Engineer: The target is pleckstrin homology domain-containing family J member 1-like, from Enteropneusta.

Target sequence: MRYNEKELIRLAYQPPEIEGRLLHKQPGSKLREGYRERWCRLRGNFLFYFKTNELGKCNRLEPIGALLMERCRVQHEPRADKPFVFSVAYQDGKHYFVGASDQHCELWVKALRQASFESLRARFLLLQAKLKKLTGSDPLQCEEIQKIQKKHMEREKLLGADS

Starting binder: SIDGFIKLADIIEKLLEELEESQGKPGSKKEPIEIAKEAREQAIDLIEEIEEELEDPDADDNEEENQMIDLLEDIVDFLDVIIKLLEQ

In silico complex, binder last:
Amino acid sequence: MRYNEKELIRLAYQPPEIEGRLLHKQPGSKLREGYRERWCRLRGNFLFYFKTNELGKCNRLEPIGALLMERCRVQHEPRADKPFVFSVAYQDGKHYFVGASDQHCELWVKALRQASFESLRARFLLLQAKLKKLTGSDPLQCEEIQKIQKKHMEREKLLGADS
Amino acid sequence: SIDGFIKLADIIEKLLEELEESQGKPGSKKEPIEIAKEAREQAIDLIEEIEEELEDPDADDNEEENQMIDLLEDIVDFLDVIIKLLEQ
């Protein structure tokens, strides 16, 4: 999906899936620059981040930036030098975030993993299969088909992971 | 928008739960029919949204959108069959 800048700003102000204050370190920043405080809003498949005001809350102006939650890996990454860290890794760079607790990080990681179009596509493939089963397949045949599909996916994992 | 896809997935999951619960009951229920029709309408709306985005001459990444359209069209077809079965 493609958005112009005006549509991205409009999306950033709609009700979010999850929002809150996080510390954020952009890729390529030096350790001295460290983390900056941001108000983060997950809306759709975008993680928007804003400057915080003096009360530590969202600045109502434009977002500073946005991360598209596609082709990325979200991981809870406990670190020896900084607790409560999760990351969003892209092919060309890795963003780090610091939450208030391990539980807070896990909530963010779960929400961000579920926001991707790839995650939704997988969910819809499962729903498609369930709907197809209801359209007139013999229940016994449906169970056998599911077993074959499970075996095929397991076999493809073994063959596809050869490097 | 991704919100529309999340909404559709939730409606379909609700439909599946209602149909599974009614498996031991006689006849079709109007509520599952209405849920299925709502899911169908939402799926069609999403297909139209994606098709409008593909008409943008600056659009250059069409493979994932086309795959989603195909998937949504299959879902609409299955929902049509389910609606007809429930109307019997």
């Amino acid at each position: 999906m493609r958005y112009n800048e005006k549509e991205l700003i409009r999306l950033a102000y709609q009700p979010p899936e999850i929002e809150g204050r996080l510390l954020h370190k952009q890729p390529g920043s030096k350790l001295r620059e460290g983390y900056r405080e941001r108000w983060c809003r997950l809306r759709g498949n975008f993680l928007f981040y804003f400057k915080t005001n003096e009360l530590g809350k969202c600045n109502r102006l434009e977002p500073i930036g946005a991360l598209l939650m596609e082709r990325c890996r979200v991981q809870h990454e406990p670190r020896a030098d900084k607790p409560f860290v999760f990351s969003v890794a892209y092919q060309d760079g890795k963003h780090y975030f610091v939450g208030a607790s391990d539980q807070h990080c896990e909530l963010w990681v779960k929400a961000l993993r579920q926001a991707s179009f790839e995650s939704l596509r997988a969910r819809f493939l499962l729903l498609q299969a369930k709907l197809k089963k209801l359209t007139g397949s013999d229940p016994l045949q449906c169970e056998e088909i599911q077993k074959i599909q499970k075996k095929h996916m397991e076999r493809e994992k073994l063959l596809g992971a050869d490097s | 928008s991704i919100d529309g896809f999340i909404k559709l997935a939730d409606i379909i999951e609700k439909l599946l739960e209602e149909l599974e619960e009614s498996q031991g009951k006689p006849g079709s229920k109007k509520e599952p029919i209405e849920i299925a029709k709502e899911a169908r309408e939402q799926a069609i709306d999403l297909i139209e949204e994606i098709e409008e985005e593909l008409e943008d001459p600056d659009a250059d990444d069409n493979e994932e959108e086309n795959q989603m359209i195909d998937l949504l069209e299959d879902i609409v077809d299955f929902l049509d069959v389910i609606i007809k079965l429930l109307e019997q």

All structures and binding outcomes here are computed, with no experimental support.

If A9G, E13F and I75R were adopted in the binder, would they be worth keeping?

Analyst: No, predicted binding declines, so the starting design stays. Glycine loses alanine's contacts with target R123 and F124, and phenylalanine gives up the salt bridge to R123. The binder sits differently, its R75 pairing with target E70 instead of lying against F124, Q128 and L131. Any of these changes could be responsible.

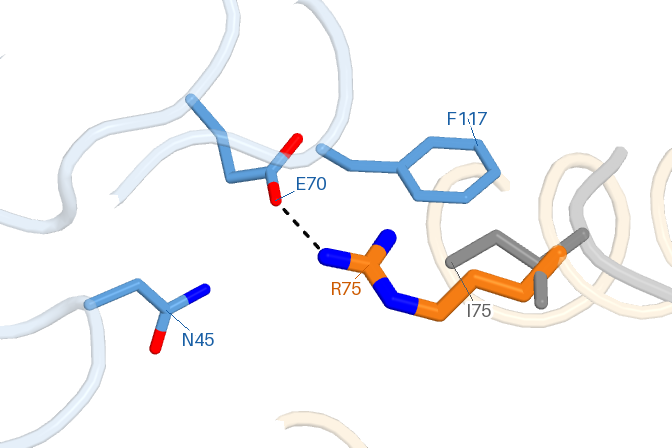
I75R near target N45, E70 and F117, with the old side chain gray, the new one orange and target residues blue. In every panel, a dashed line is a polar contact in that particular model; the text goes by what most predictions agree on, which may be fewer bonds.

Engineer: How does a mutant with A9R, E17K, E53F and F78A compare with the starting design?

Analyst: It falls far short in predicted affinity and cannot be placed reliably on the target. Plausible causes include an arginine introduced beside target R123 and the loss of the ring that rested on target Q128, L131, K132 and T135.

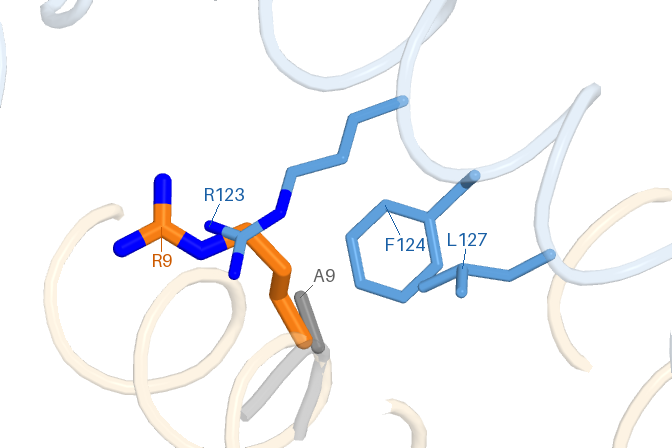
A9R overlaid on the earlier pose, with target R123, F124 and L127.

Engineer: Evaluate the effect of A9L on affinity.

Analyst: Predicted affinity increases, making this the best design so far. Leucine keeps alanine's contacts with target R123 and F124 and also reaches L120 and L127, probably filling that largely hydrophobic patch better. The binder shifts, and its D3 trades target R43 for R73 as a salt-bridge partner.

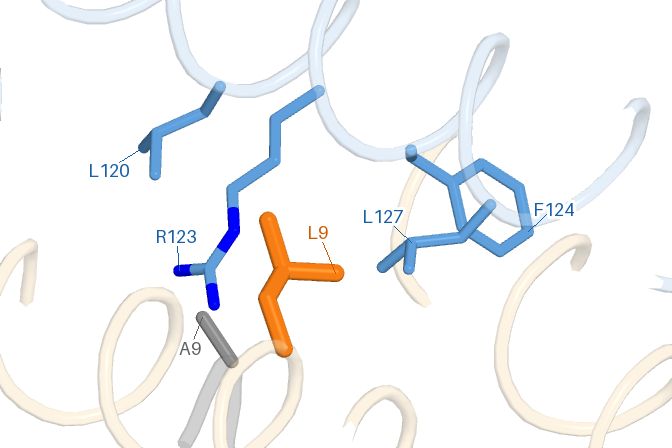
A9L with target L120, R123, F124 and L127.

Engineer: With A9L carried forward, will D3S let the binder engage the target more strongly?

Analyst: No, less strongly in the prediction. Uncharged serine cannot keep the salt bridge to target R73 and only grazes target E17 and G44. As the binder moves, its D10 also loses target R71, so the aspartate may help set the orientation.

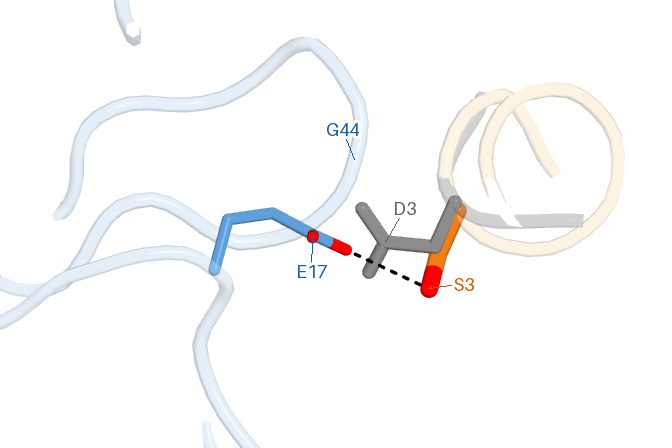
D3S with target E17 and G44.

Engineer: Would L9F, D10K and Q67Y be worth adopting?

Analyst: No, modelled binding declines. Phenylalanine touches the same target residues as leucine, and tyrosine adds target R121 alongside F117. Lysine, however, loses aspartate's salt bridges to target R71 and R123. Reversing the charge beside those arginines is the likeliest cause, though it is not isolated.

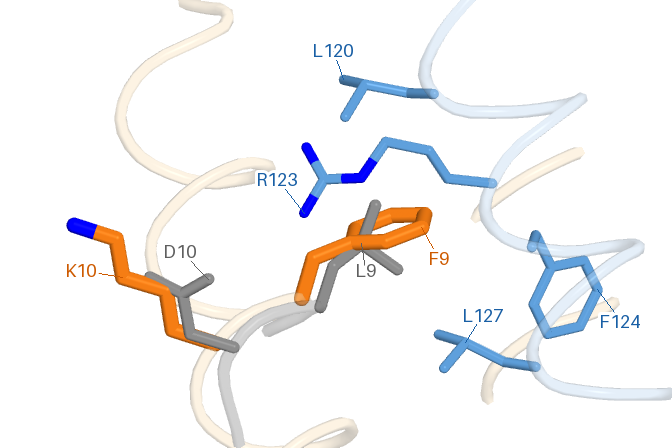
L9F and D10K with target L120, R123, F124 and L127.

Engineer: How does I82A compare with the best design so far?

Analyst: Its computed affinity falls short. Isoleucine only brushes target L131, but alanine has no lasting contact, and binder L85 loses L131 too. Even a light contact may support packing at this end of the third helix.

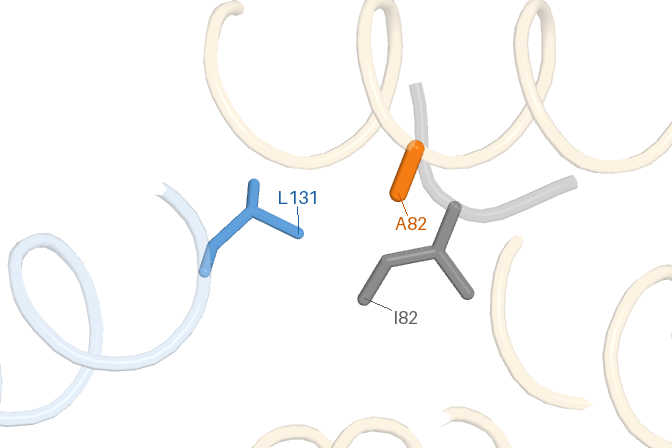
I82A with target L131.

Engineer: Evaluate the effect of I75Y.

Analyst: Predicted affinity drops sharply. Tyrosine keeps isoleucine's contact with target F124, adds Q128 and hydrogen-bonds to the backbone of both, so the local contacts do not explain the drop. The larger ring may displace the binder, whose D3 loses target R73 and whose I6 leaves target R71.

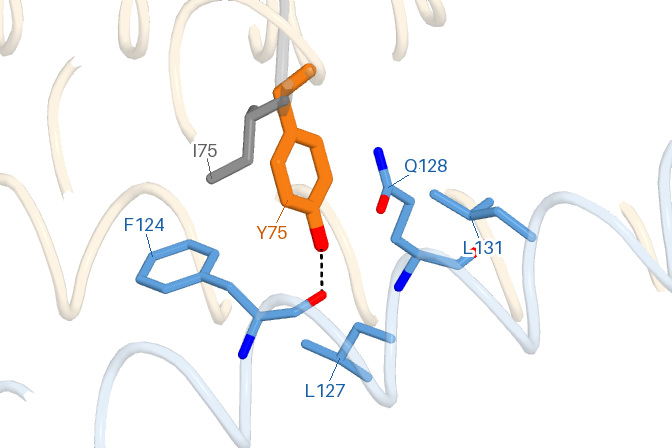
I75Y with target F124, L127, Q128 and L131.

Engineer: Will D3E, E64Q, I75F and F78Y make the binder hold more strongly?

Analyst: No, it is expected to hold far less strongly. Binder residue 3 switches from target R73 to R43, and Q64 meets target F117. Binder F75 spreads from target F124 to Q128 and L131, while the tyrosine leaves F124 and hydrogen-bonds to target T135 and the backbone of L131 and K132. Given I75Y, the ring at 75 is a reasonable suspect.

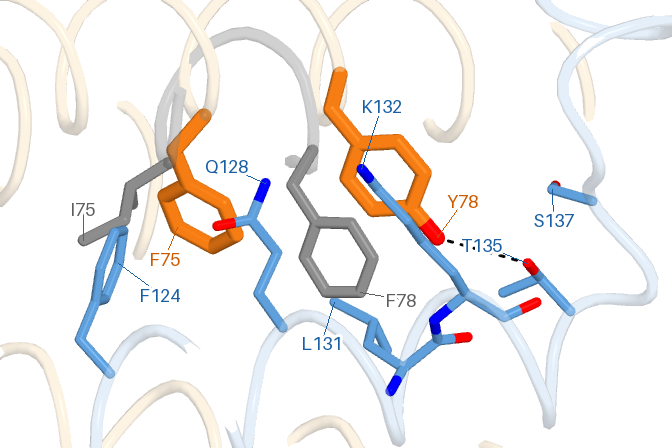
F78Y and I75F with target F124, Q128, L131, K132, T135 and S137.

Engineer: If D61E were adopted, would it be worth keeping?

Analyst: Not especially; predicted binding barely changes, and it is set aside. Neither acid makes lasting contact with the target from this binder loop, which fits the result.

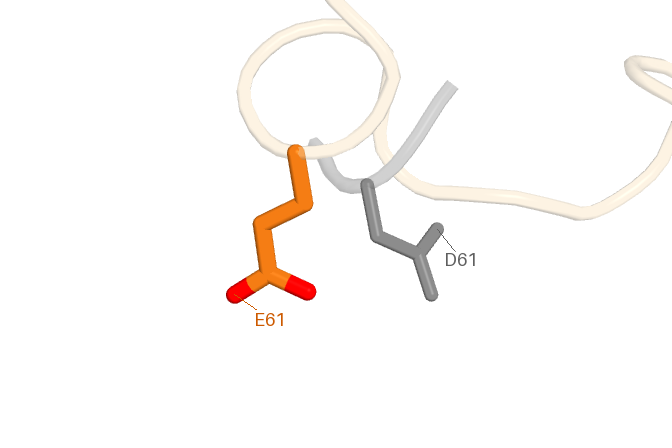
D61E, with no target residue close enough to draw.

Engineer: How does the mutant with F5I, Q23M, N62P and L85A compare?

Analyst: It falls short of the best design so far in modelled affinity. Isoleucine keeps target L120 but loses F117, methionine gives up glutamine's hydrogen bond to the target L134 backbone, and alanine loses target L131 and T135. Binder position 62 stays off the interface. These losses span both ends of the site, and their effects cannot be separated here.

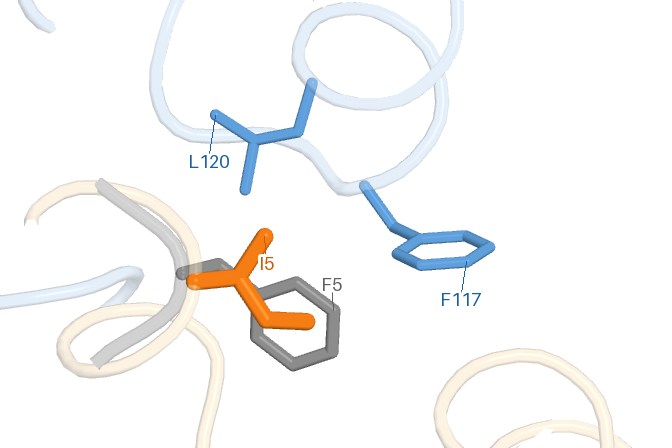
F5I with target F117 and L120.

Engineer: What effect does D60K have on affinity?

Analyst: None is discernible in the prediction, so the best design so far still carries only A9L. This binder loop residue has no settled target partner before or after, probably why it tolerates a charge reversal.

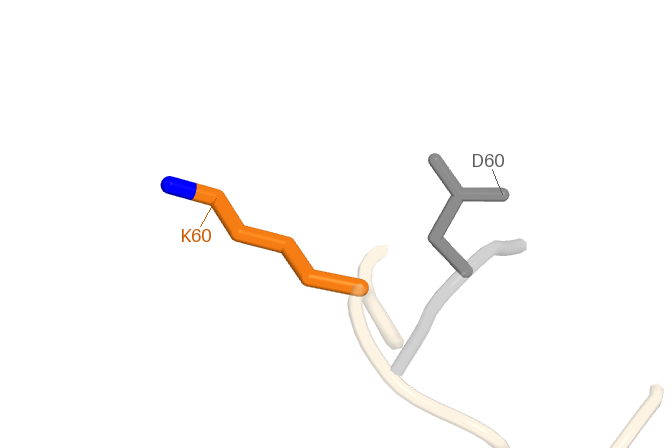
D60K, with no target residue within drawing range.

Engineer: Will E13S, L16Q and E64Y strengthen engagement?

Analyst: No, predicted engagement weakens. Serine loses the salt bridge to target R123, and glutamine keeps target K130 and L131 but leaves L127. Tyrosine reaches target G44, N45 and F117 as the binder shifts. That gain may fail to offset the charge pairing and hydrophobic contact lost on the first helix.

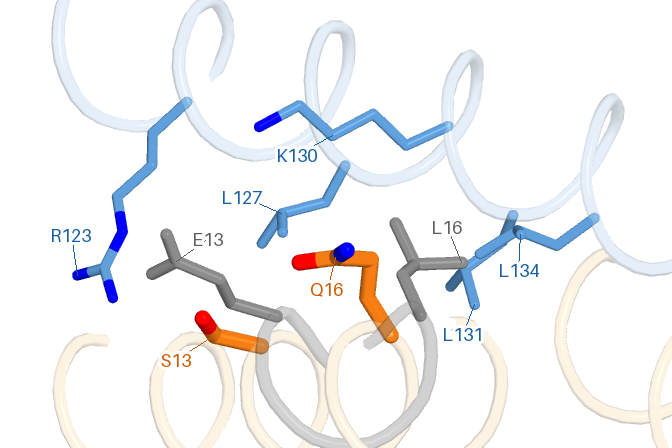
L16Q and E13S with target R123, L127, K130, L131 and L134.

Engineer: Would I2M, E20R, Q67N and I82A be worth keeping together?

Analyst: No, computed binding declines. Methionine exchanges target R73 for G44, N45 and S116 while retaining L120, and asparagine keeps target F117. Arginine removes the salt bridge to target K130, and alanine again loses L131. Since I82A is unfavorable alone, the other replacements' contributions are unclear.

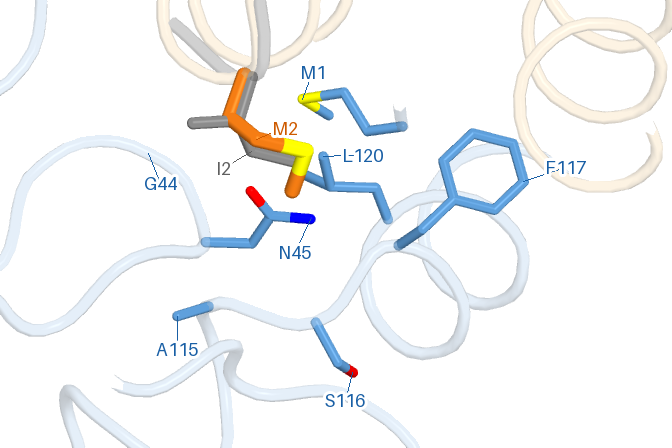
I2M with target M1, G44, N45, A115, S116, F117 and L120.

Engineer: How do L16I, E20T, F78Y and I82P fare against the best design so far?

Analyst: They fall far short in predicted affinity, leaving no dependable bound arrangement. The original residues contact the target helix from F124 to L134, including a salt bridge to K130 that threonine cannot make. Proline, which lacks a backbone amide hydrogen, may also disrupt the binder's third helix.

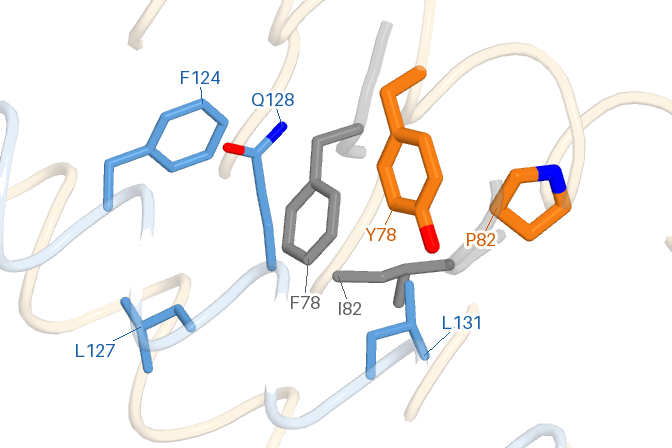
F78Y and I82P overlaid on the earlier pose, with target F124, L127, Q128 and L131.

Engineer: Evaluate I6E, E31P and E52A together.

Analyst: Modelled affinity increases, and all three join A9L in the best design so far. Isoleucine simply rested against target R71. Glutamate keeps that contact, hydrogen-bonds to R71's backbone, touches target L120 and forms a salt bridge with R123. Binder positions 31 and 52 remain off the interface, so matching an acid to this basic patch is the likeliest explanation, although no mutant isolates it.

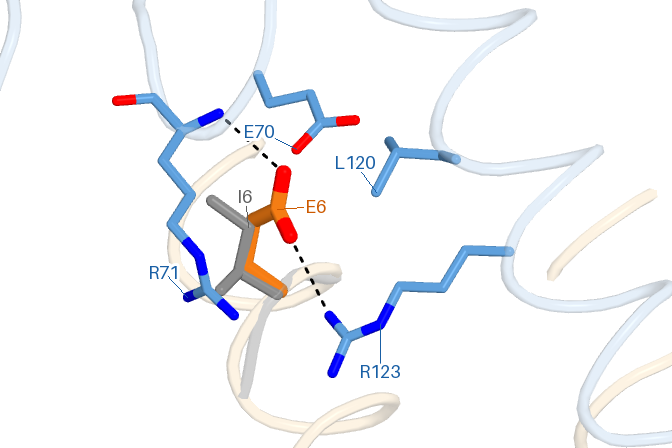
I6E with target E70, R71, L120 and R123.

Engineer: Will L16M, E17K, L71F and F78P let that design engage more strongly?

Analyst: No, far less strongly by prediction, and its placement is too uncertain to assign new contacts. Previously, binder L16 met target L127, K130 and L131, while binder L71 and F78 both touched target F124. Proline may break the third helix, which makes the other replacements hard to judge.

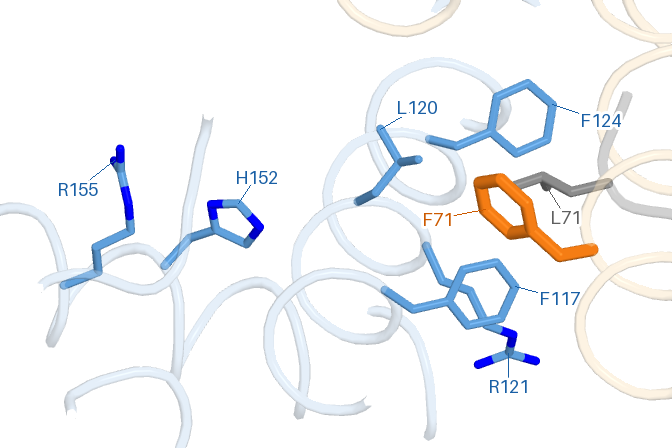
L71F with target F117, L120, R121, F124, H152 and R155.

Engineer: If I2L, D61E, F78V and E87K were adopted, would they be worth keeping?

Analyst: Yes, predicted binding improves, and all four are carried forward. Where isoleucine skimmed target C72 and L120, leucine settles against S116, F117 and L120. Valine loses target L127 but retains F124, Q128 and L131, so a ring appears unnecessary there. Binder positions 61 and 87 make no lasting target contact, which points toward I2L or F78V without singling out either.

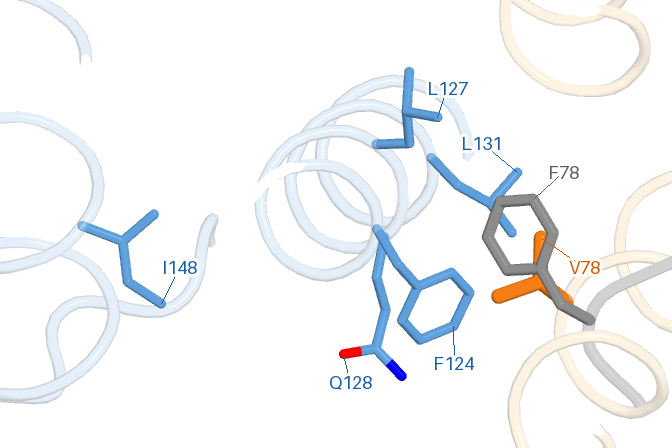
F78V with target F124, L127, Q128, L131 and I148.

Engineer: How does a mutant with F5I, Q23M and E64L compare with the best design so far?

Analyst: It matches it closely in computed affinity and is not adopted. Isoleucine preserves the contact with target L120, and methionine swaps the backbone hydrogen bond to target L134 for packing against it. Leucine reaches target R113 and F117, where glutamate only grazed K110, but binder E6 loses its salt bridge to target R123. Gains and losses may cancel.

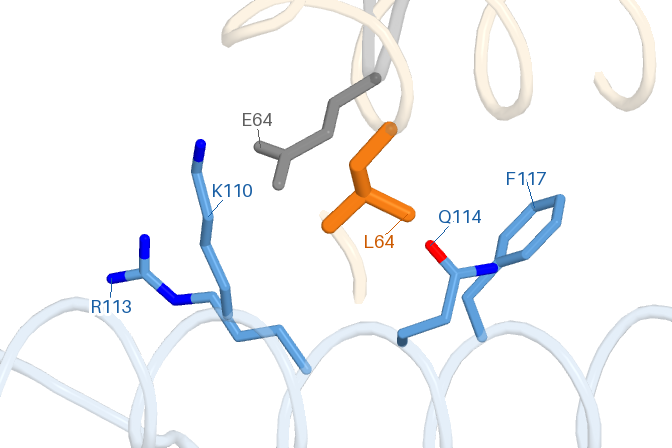
E64L with target K110, R113, Q114 and F117.

Engineer: Which design is best overall?

Analyst: The one carrying I2L, I6E, A9L, E31P, E52A, D61E, F78V and E87K. Its predicted binding is far better than the starting design's, and its interface is modelled with confidence.

Final sequence: SLDGFEKLLDIIEKLLEELEESQGKPGSKKPPIEIAKEAREQAIDLIEEIEAELEDPDADENEEENQMIDLLEDIVDVLDVIIKLLKQ

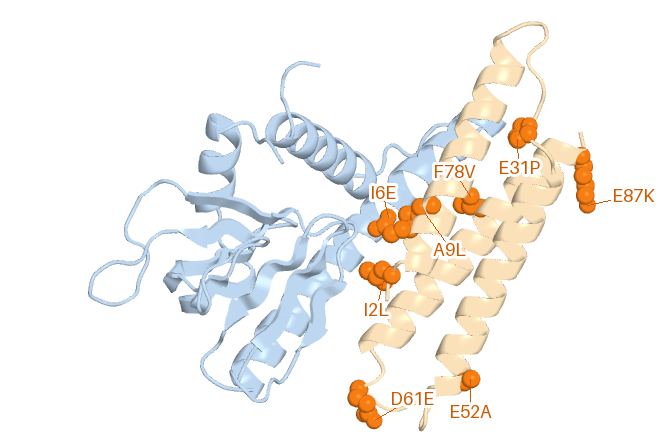
The final complex, with the target pale blue, the binder pale orange and side chains that differ from the start as orange spheres.

Engineer: What does this target want from a binder?

Analyst: The predictions favor nonpolar side chains covering the target's helical strip of F117, L120, F124, L127 and L131. Binder L2, F5, L9, I12 and L16 line it from the opening loop and first helix, with leucine at 9 the only improvement shown in isolation. The third helix adds M68, L71, I75, V78, V81 and I82. Aliphatic residues fare best at 75 and 78, though the evidence at 78 comes only from combined replacements.

Beside that strip, they favor acids facing positive charges: binder E6 and D10 with target R71 and R123, binder E13 with target R123, and binder E20 with target K130.

They disfavor tyrosine at binder position 75, alanine at 82 and serine at 3, even though D3 is not among the final contacts. With less certainty, they argue against phenylalanine or arginine at 75, removing the acids at 10, 13 or 20, and proline within the third helix. The replacements at loop positions 60 and 61 make little predicted difference on their own.